The starting design is a helical minibinder of 92 residues, set against a phage tail assembly chaperone protein from an unclassified Pseudomonas (possibly just one domain of it). All structures and outcomes here come from computational prediction, and real binding may differ.

Target sequence: MGVYFDPVSLGFIPEAWRTDGTYTEETWPENAVLLDGEQEDQFWKREPPTGKQLGAANGLPAWVDPSPLTPMELAVAERLWRDREIEQIKWLRERHRDQQEIGGETAITAEQFGELLVYMQALRDWPQSDEFPDMEFRPIAPPWIAEQTQ

Starting design: SRRRSEERARALIELLRAARREDPEEAERILEELYRQGWGPGDETDPELAAALFREVKEEVDSVDPEALSEREVRLLISGAHRALIEYRRRQ

Backbone model:
């Protein structure tokens, strides 16, 4: 059984779906092309080669380099990074507060705790920065945090 | 055609609204229609980015211009919605 490729959606449509009532003349993708056996074997239900993604060339499937993230995708990725960064370090804040309430020694100093709070606030504010979402301008973690979290 | 493009744009918006409402049966129906129209993700997507994009766009769906979305953004949103539906049903 053959398969069509739609270069607009980068989707594959089983050949049977064209004739079984799934599509009408109006709903059929006008640029869809029936693949030959070699094209089908190379692209349909196949994992991309390392470092490639599915794309279209001359109306046919092709393995292409990943395109750069769009502005929307980049902003979403930077918010995801920010959320994960906060989640990975907030236990340091909680531990310090618990240790203060106990009244004994703390694992980090009061100066380090202040640096942590400033960093966490910078992370919360990152999406409002003029430089967002340029990852070169991410808030910079105090160096001692890596010694605590690995 | 223009009519197919308009139907896909409307279906994507309806999918995102169904997801925001946590209406899995409507979301599933719309996903099946989108897949039959050739708007499936193919073999592979970036699942982390798809999930994040879906979460953010779903909450702002009433502000989305579906014609401004790139082809990859559309695929990522559909993939993210599908994954979210699977996770939702697993928890129920």
């Amino acid at each position: 059984m053959g398969v069509y490729f739609d270069p607009v959606s980068l989707g594959f449509i089983p050949e049977a779906w064209r004739t079984d009532g799934t599509y009408t003349e109006e709903t059929w993708p006008e640029n869809a092309v029936l693949l030959d056996g070699e094209q089908e074997d190379q692209f349909w239900k196949r994992e991309p080669p390392t470092g490639k993604q599915l794309g279209a060339a001359n109306g046919l499937p092709a393995w292409v380099d990943p395109s750069p993230l769009t502005p929307m995708e980049l902003a979403v990725a930077e918010r995801l990074w920010r959320d994960r960064e906060i989640e990975q370090i907030k236990w340091l804040r909680e531990r310090h507060r618990d240790q203060q309430e106990i009244g004994g020694e703390t694992a980090i100093t009061a100066e380090q705790f202040g640096e942590l709070l400033v960093y966490m606030q910078a992370l919360r504010d990152w999406p409002q920065s003029d430089e967002f979402p340029d990852m070169e301008f991410r808030p910079i973690a105090p160096p001692w945090i890596a010694e605590q979290t690995q | 055609s223009r009519r197919r493009s308009e139907e896909r744009a409307r279906a994507l918006i309806e999918l995102l609204r169904a997801a925001r409402r946590e209406d899995p049966e409507e979301a599933e129906r719309i996903l099946e229609e989108l897949y039959r129209q050739g708007w499936g993700p193919g073999d592979e997507t970036d699942p982390e980015l798809a999930a994040a994009l879906f979460r953010e766009v779903k909450e702002e769906v009433d502000s989305v211009d579906p014609e401004a979305l790139s082809e990859r953004e559309v695929r990522l949103l559909i993939s993210g919605a599908h994954r979210a539906l699977i996770e939702y049903r697993r928890r129920q």

Target residues are always labelled as such, and all others are the binder's. Helices 3 and 4 lie against a target helix. L49, L53 and the loop residue L69 cover a patch around target M72 and V76, while E48 and E56 form salt bridges with target R84 and R79. R72, E73 and L76 gather around target E73 and the loop before it. Elsewhere, helices 1 and 2 meet the stretch from target W17 to P29, and D43 rests against target R46.

Each step makes one or more swaps in the parent sequence, the best design so far, and is compared with it.

The first step is E7->L/A52->L/R72->K, and predicted affinity decreases sharply. E7 in helix 1 only grazes target T27, and A52 in helix 3 sits lightly by target V76 and L80. R72 in helix 4 does more, hydrogen bonding to target S67 and P68 and pairing with target E73. The variant cannot be placed reliably, so the responsible swap is unclear.

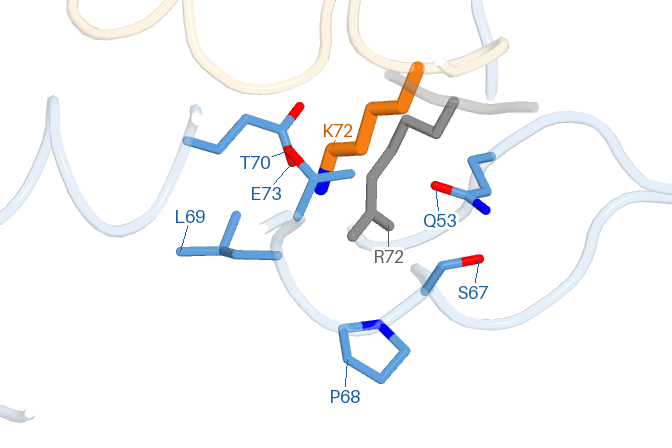
R72->K near target S67, P68 and E73, with the old side chain gray, the new one orange and target residues blue. Here and below, any dashes link polar atoms that lie close in one sampled model; the text goes by what most predictions agree on, which may be fewer bonds.

With E48->K, in helix 3, predicted affinity is much lower. The glutamate forms a salt bridge with target R84, whereas lysine would set one positive charge against another. Repulsion is a likely cause, though there is no trustworthy pose in which to check it.

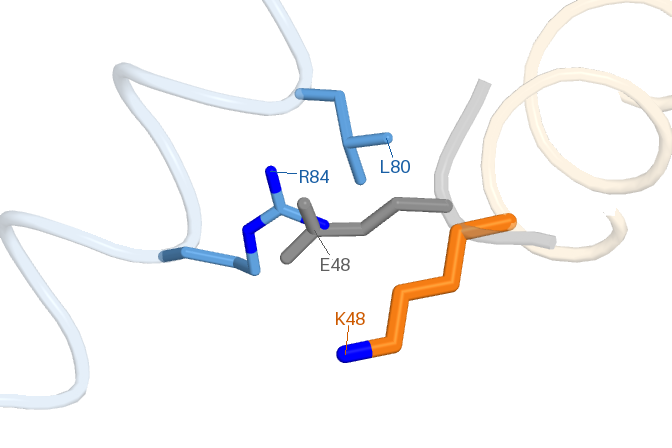
E48->K beside target L80 and R84.

Y35->L/E56->H ranks far lower. Y35 in helix 2 merely brushes target W17, but E56 in helix 3 lies against target V76 and pairs with target R79. A mostly neutral histidine cannot replace that charge. This may explain the uncertain placement of the variant, although the leucine could contribute too.

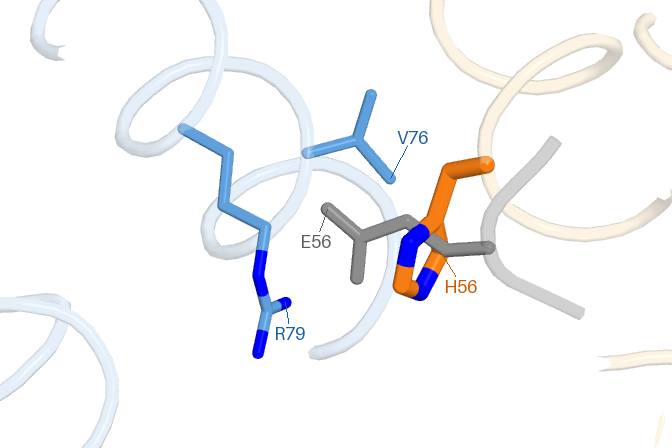
E56->H with target V76 and R79.

Next comes D43->Y, in the loop between helices 2 and 3, and predicted affinity increases greatly. The aspartate rests against target R46, while the tyrosine lies against target E47. Removing a negative charge near a glutamate and supplying a broad ring plausibly both help, even though R4 loses a contact with target T27. This variant becomes the parent sequence.

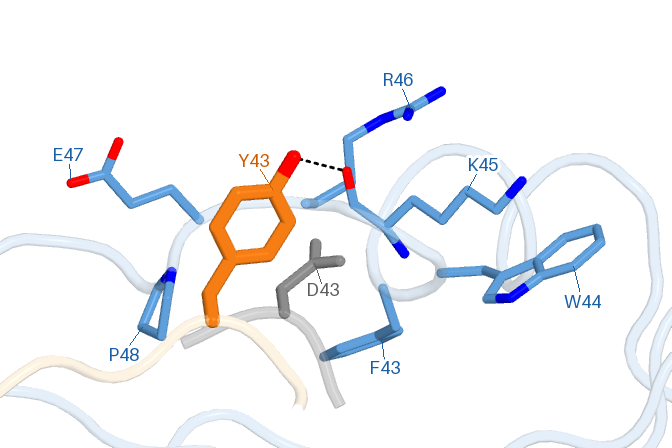
D43->Y alongside target R46, E47 and P48.

For E56->D/L69->F, predicted affinity is far lower, and no dependable pose emerges. Aspartate keeps the charge of E56 but is a carbon shorter, so it may struggle to cover target V76 and reach target R79. Phenylalanine brings a larger, stiffer group to the place where L69 meets target M72. Either could spoil the fit.

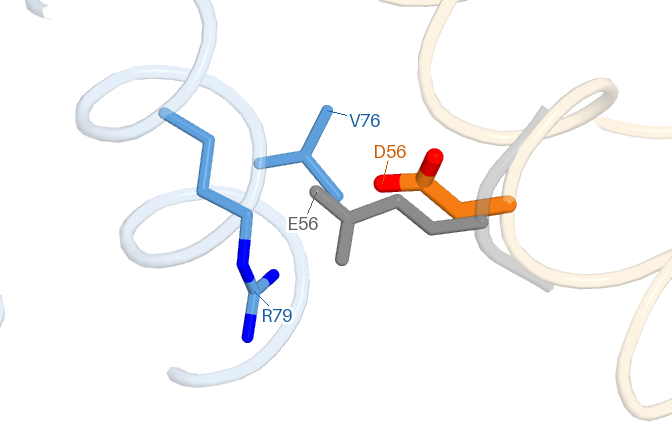
E56->D with target V76 and R79.

L76->R, in helix 4, ranks much lower. The leucine lies against target E73, so a positive side chain looks like a natural partner. Yet in this parent sequence the swap leaves the binding arrangement unresolved, and the old contact does not explain why.

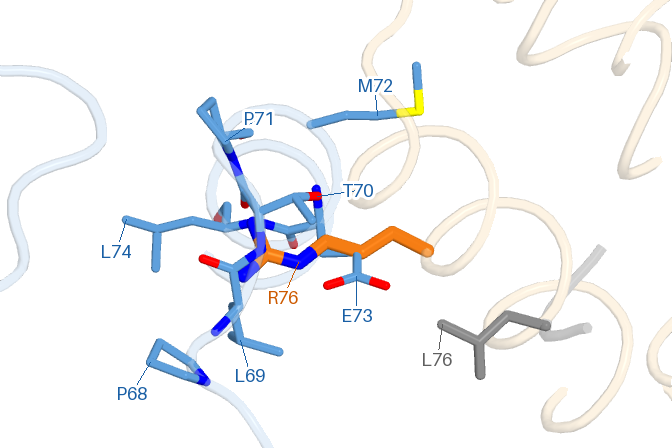
L76->R near target L69, M72 and E73, with the variant laid onto the earlier design's pose.

After E71->P, predicted affinity decreases steeply. E71 makes only glancing contact with target V8 and S9, and the variant has no reliable pose. Proline restricts the backbone and lacks an amide hydrogen, so it may disturb the start of helix 4, just ahead of R72 and E73.

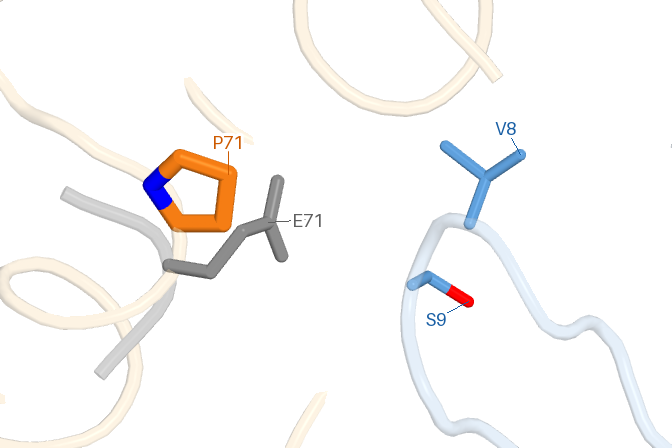
E71->P near target V8 and S9, with the variant overlaid on the earlier design's pose.

The combination L53->M/V57->T/L76->R also ranks far lower and cannot be positioned with confidence. In helix 3, L53 covers target M72 and V76, and V57 just reaches target M72. Since L76->R alone produces a large drop in the same parent sequence, this step says little about the methionine or threonine.

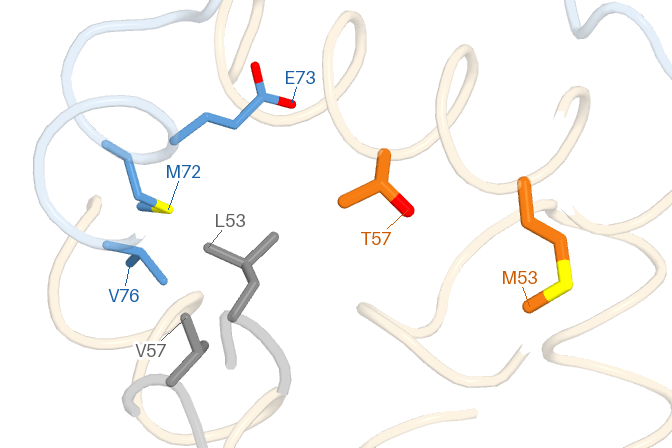
L53->M and V57->T near target M72, E73 and V76, with the variant placed on the earlier design's pose.

With A11->R/V57->T, predicted affinity is higher. Position 11 in helix 1 has no lasting target contact as either residue. T57 sits more closely against target M72 than the valine does, and Y35 settles against target W17. Threonine keeps valine's branched shape while adding a hydroxyl, which may suit the edge of a hydrophobic patch. The credit cannot be divided between the swaps, and both are carried forward.

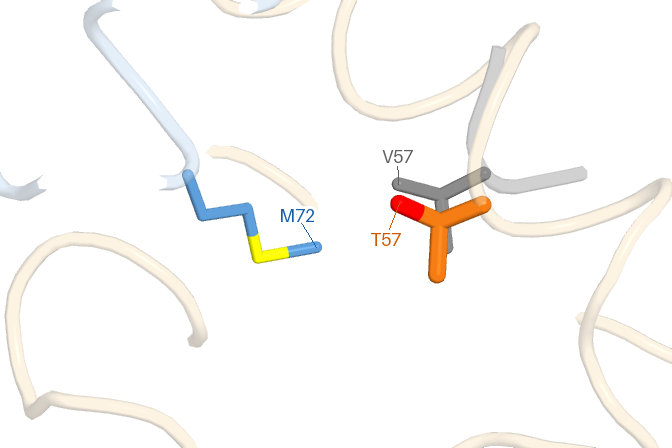
V57->T next to target M72.

R8->A/Q37->A ranks lower. R8 in helix 1 gives up a faint contact with target S9. At the end of helix 2, a backbone hydrogen bond from position 37 to target Y23 disappears, as does the bond from R4 to target T27. G38 and W39 gain contacts with target S9, apparently without compensating. Alanine has the same backbone groups as glutamine, so the lost bond suggests a local shift.

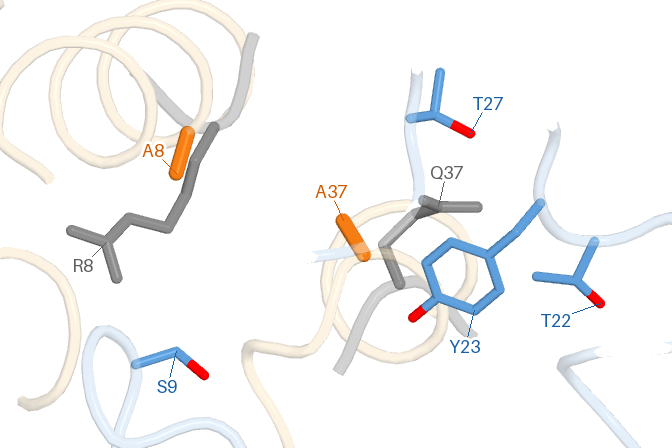
Q37->A and R8->A with target S9, T22, Y23 and T27.

On making L12->V/V74->L/L76->R, predicted affinity increases. R76 now forms a salt bridge with target E73, the binder's own E73 no longer sits close to that like charge, and E71 gains contact with target L10. Positions 12 and 74, in helices 1 and 4, have no consistent target contact before or after.

The same arginine ranks far lower in an earlier parent sequence, so its effect seems to depend on its surroundings. The two accompanying swaps may adjust how the helices sit, and R11 and T57 are also now present. All three swaps enter the parent sequence.

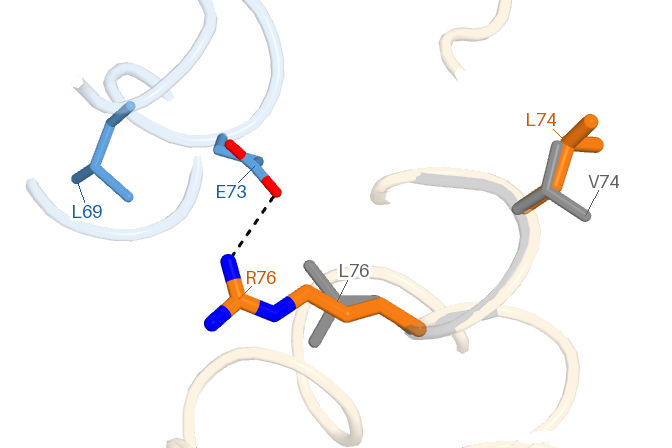
L76->R and V74->L with target L69 and E73.

E73->A/R75->S, both in helix 4, leaves predicted affinity much lower. E73 hydrogen bonds to target T70 and fits against target T70, M72 and E73, whereas alanine keeps only a trace of contact. R75 bonds to the backbone of target S9 and L10, which serine does not reach. Contacts from R4 and E71 also vanish. Both short side chains give up polar anchors, and their shares of the loss cannot be separated.

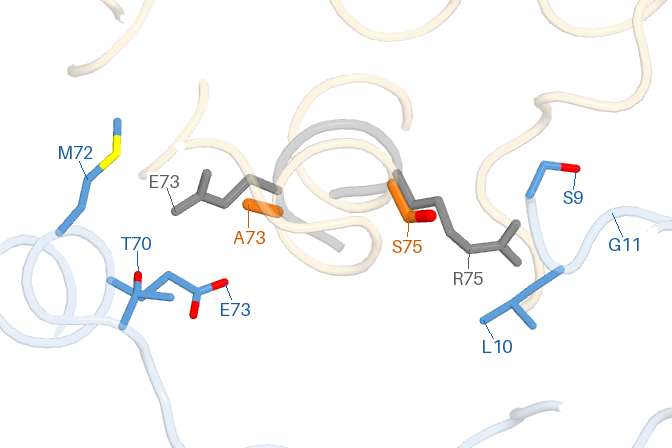
E73->A and R75->S with target S9, L10, T70, M72 and E73.

R8->K/Q37->A/L49->Y ranks far lower. K8 skims target S9 as the arginine does, and this time A37 retains the backbone bond to target Y23. In helix 3, Y49 keeps leucine's contacts with target V76 and A77 and adds a hydrogen bond to the backbone of target E73. However, L53 loses target M72, Y43 loses target P48, R4 loses target T27, and the binder's E73 again nears its like charge. The larger ring may gain locally while displacing its neighbours, though it is not tested alone.

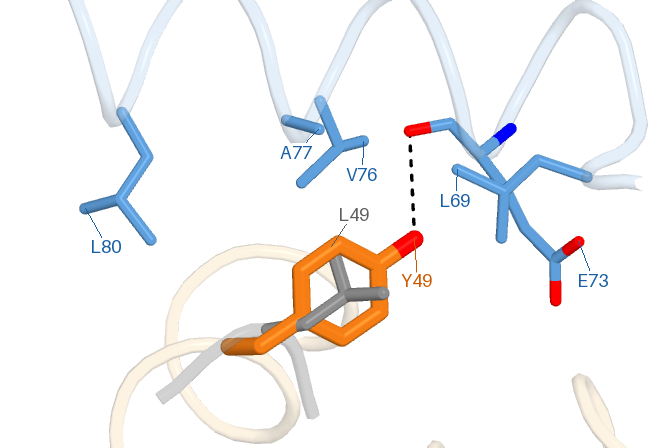
L49->Y among target E73, V76, A77 and L80.

With Y35->R/Y43->D/E44->P, predicted affinity decreases markedly. The pose shifts, and R35 lies against target W17 and makes a backbone bond to target Y23, while R36 loses its own. Y43 hydrogen bonds to target E47 and covers target E47 and P48, but D43 holds no stable contact, and position 44 has none either way. R4 also comes away from the target. The result fits the earlier gain from tyrosine, although proline could reshape the loop as well.

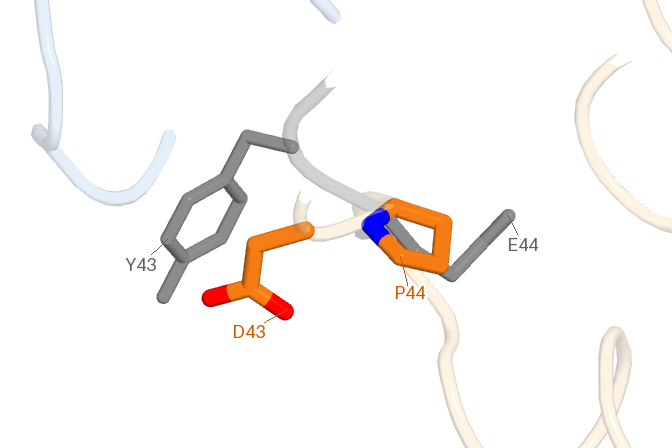
Y43->D and E44->P, with the old binder laid onto the new pose and no target residue near enough to draw.

Predicted affinity is far lower for R4->S/E73->D/R91->Q. Serine loses the hold R4 has on the backbone of target T27 and on target P29. D73 still bonds to target T70 and touches target M72, but it covers less and sits near the negative charge of target E73. Y43 also loses its hydrogen bond, and position 91 stays clear of the target. Lost reach at positions 4 and 73 is a reasonable reading.

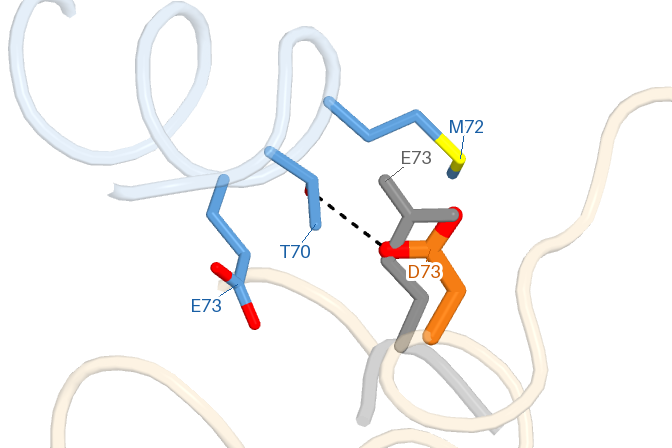
E73->D with target T70, M72 and E73.

R72->K/E73->M ranks much lower. Lysine reproduces the arginine's hydrogen bonds and salt bridge. Methionine keeps the glutamate's surface contacts but loses its bond to target T70, and L69 parts from target M72. The missing bond is the clearest suspect, although similar contacts do not prove that lysine is harmless.

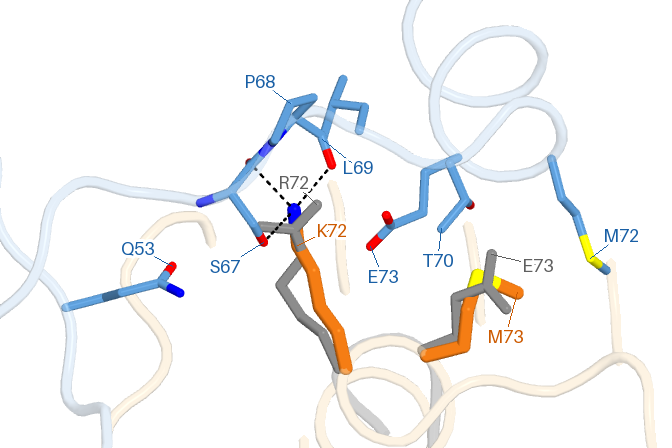
R72->K and E73->M with target S67, P68, T70, M72 and E73.

For Q37->I/Y43->S/A52->Y, predicted affinity decreases heavily, and the variant has no credible pose. Serine removes the ring lying over target E47 and P48, tyrosine adds bulk where A52 fits against target L80, and isoleucine puts a branched side chain where the backbone bonds to target Y23. Any of these could contribute.

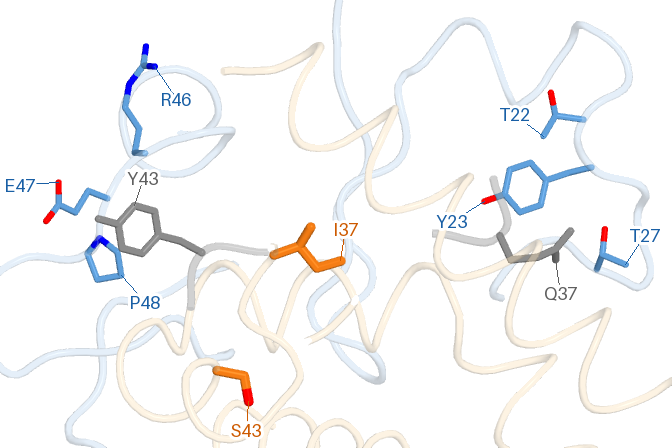
Y43->S and Q37->I near target Y23, E47 and P48, with the variant superimposed on the earlier design's pose.

With Q37->E alone, predicted affinity is lower. The backbone bond to target Y23 survives, W39 gains contact with target S9, and E71 loses target L10. Glutamate is nearly glutamine's shape, so the added charge may be unwelcome, but the contacts offer no clear explanation.

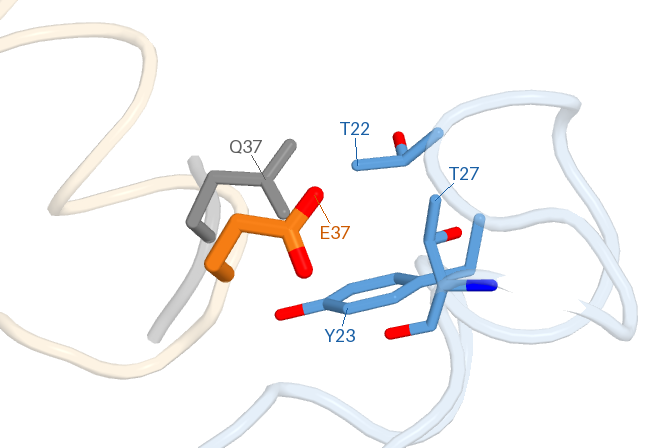
Q37->E with target T22, Y23 and T27.

The best design overall is the one reached with L12->V/V74->L/L76->R, which also carries D43->Y and A11->R/V57->T. It ranks far higher than the starting design, and its interface is predicted with confidence.

Final design: SRRRSEERARRVIELLRAARREDPEEAERILEELYRQGWGPGYETDPELAAALFRETKEEVDSVDPEALSERELRRLISGAHRALIEYRRRQ

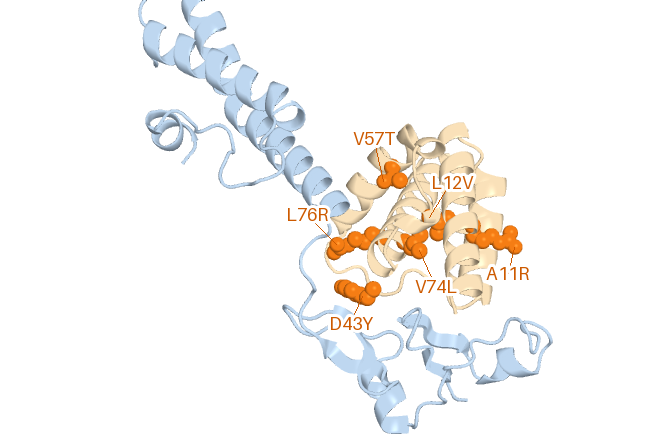
The whole final complex, with the target pale blue, the binder pale orange and side chains that differ from the start as orange spheres.

Against this target, the predictions favor modestly sized side chains over target M72, V76, A77 and L80, supplied by L49, A52, L53, T57 and L69. Beside them, they favor glutamates at 48 and 56 to pair with target R84 and R79. In helix 4, they favor positive residues at 72 and, in the final sequence context, 76 facing target E73, along with a glutamate at 73 bonding to target T70 and an arginine at 75 reaching the backbone of target S9 and L10.

Farther out, tyrosine at 43 over target E47 and P48 is the best isolated gain. R4 holds target T27 and P29, and the backbone of residues 36 to 38 bonds to target Y23. The predictions disfavor lysine at 48, proline at 71 and glutamate at 37. Less certainly, because those swaps come in groups, they disfavor bulkier residues at 49, 52 and 69 and shorter ones in place of the long polar anchors.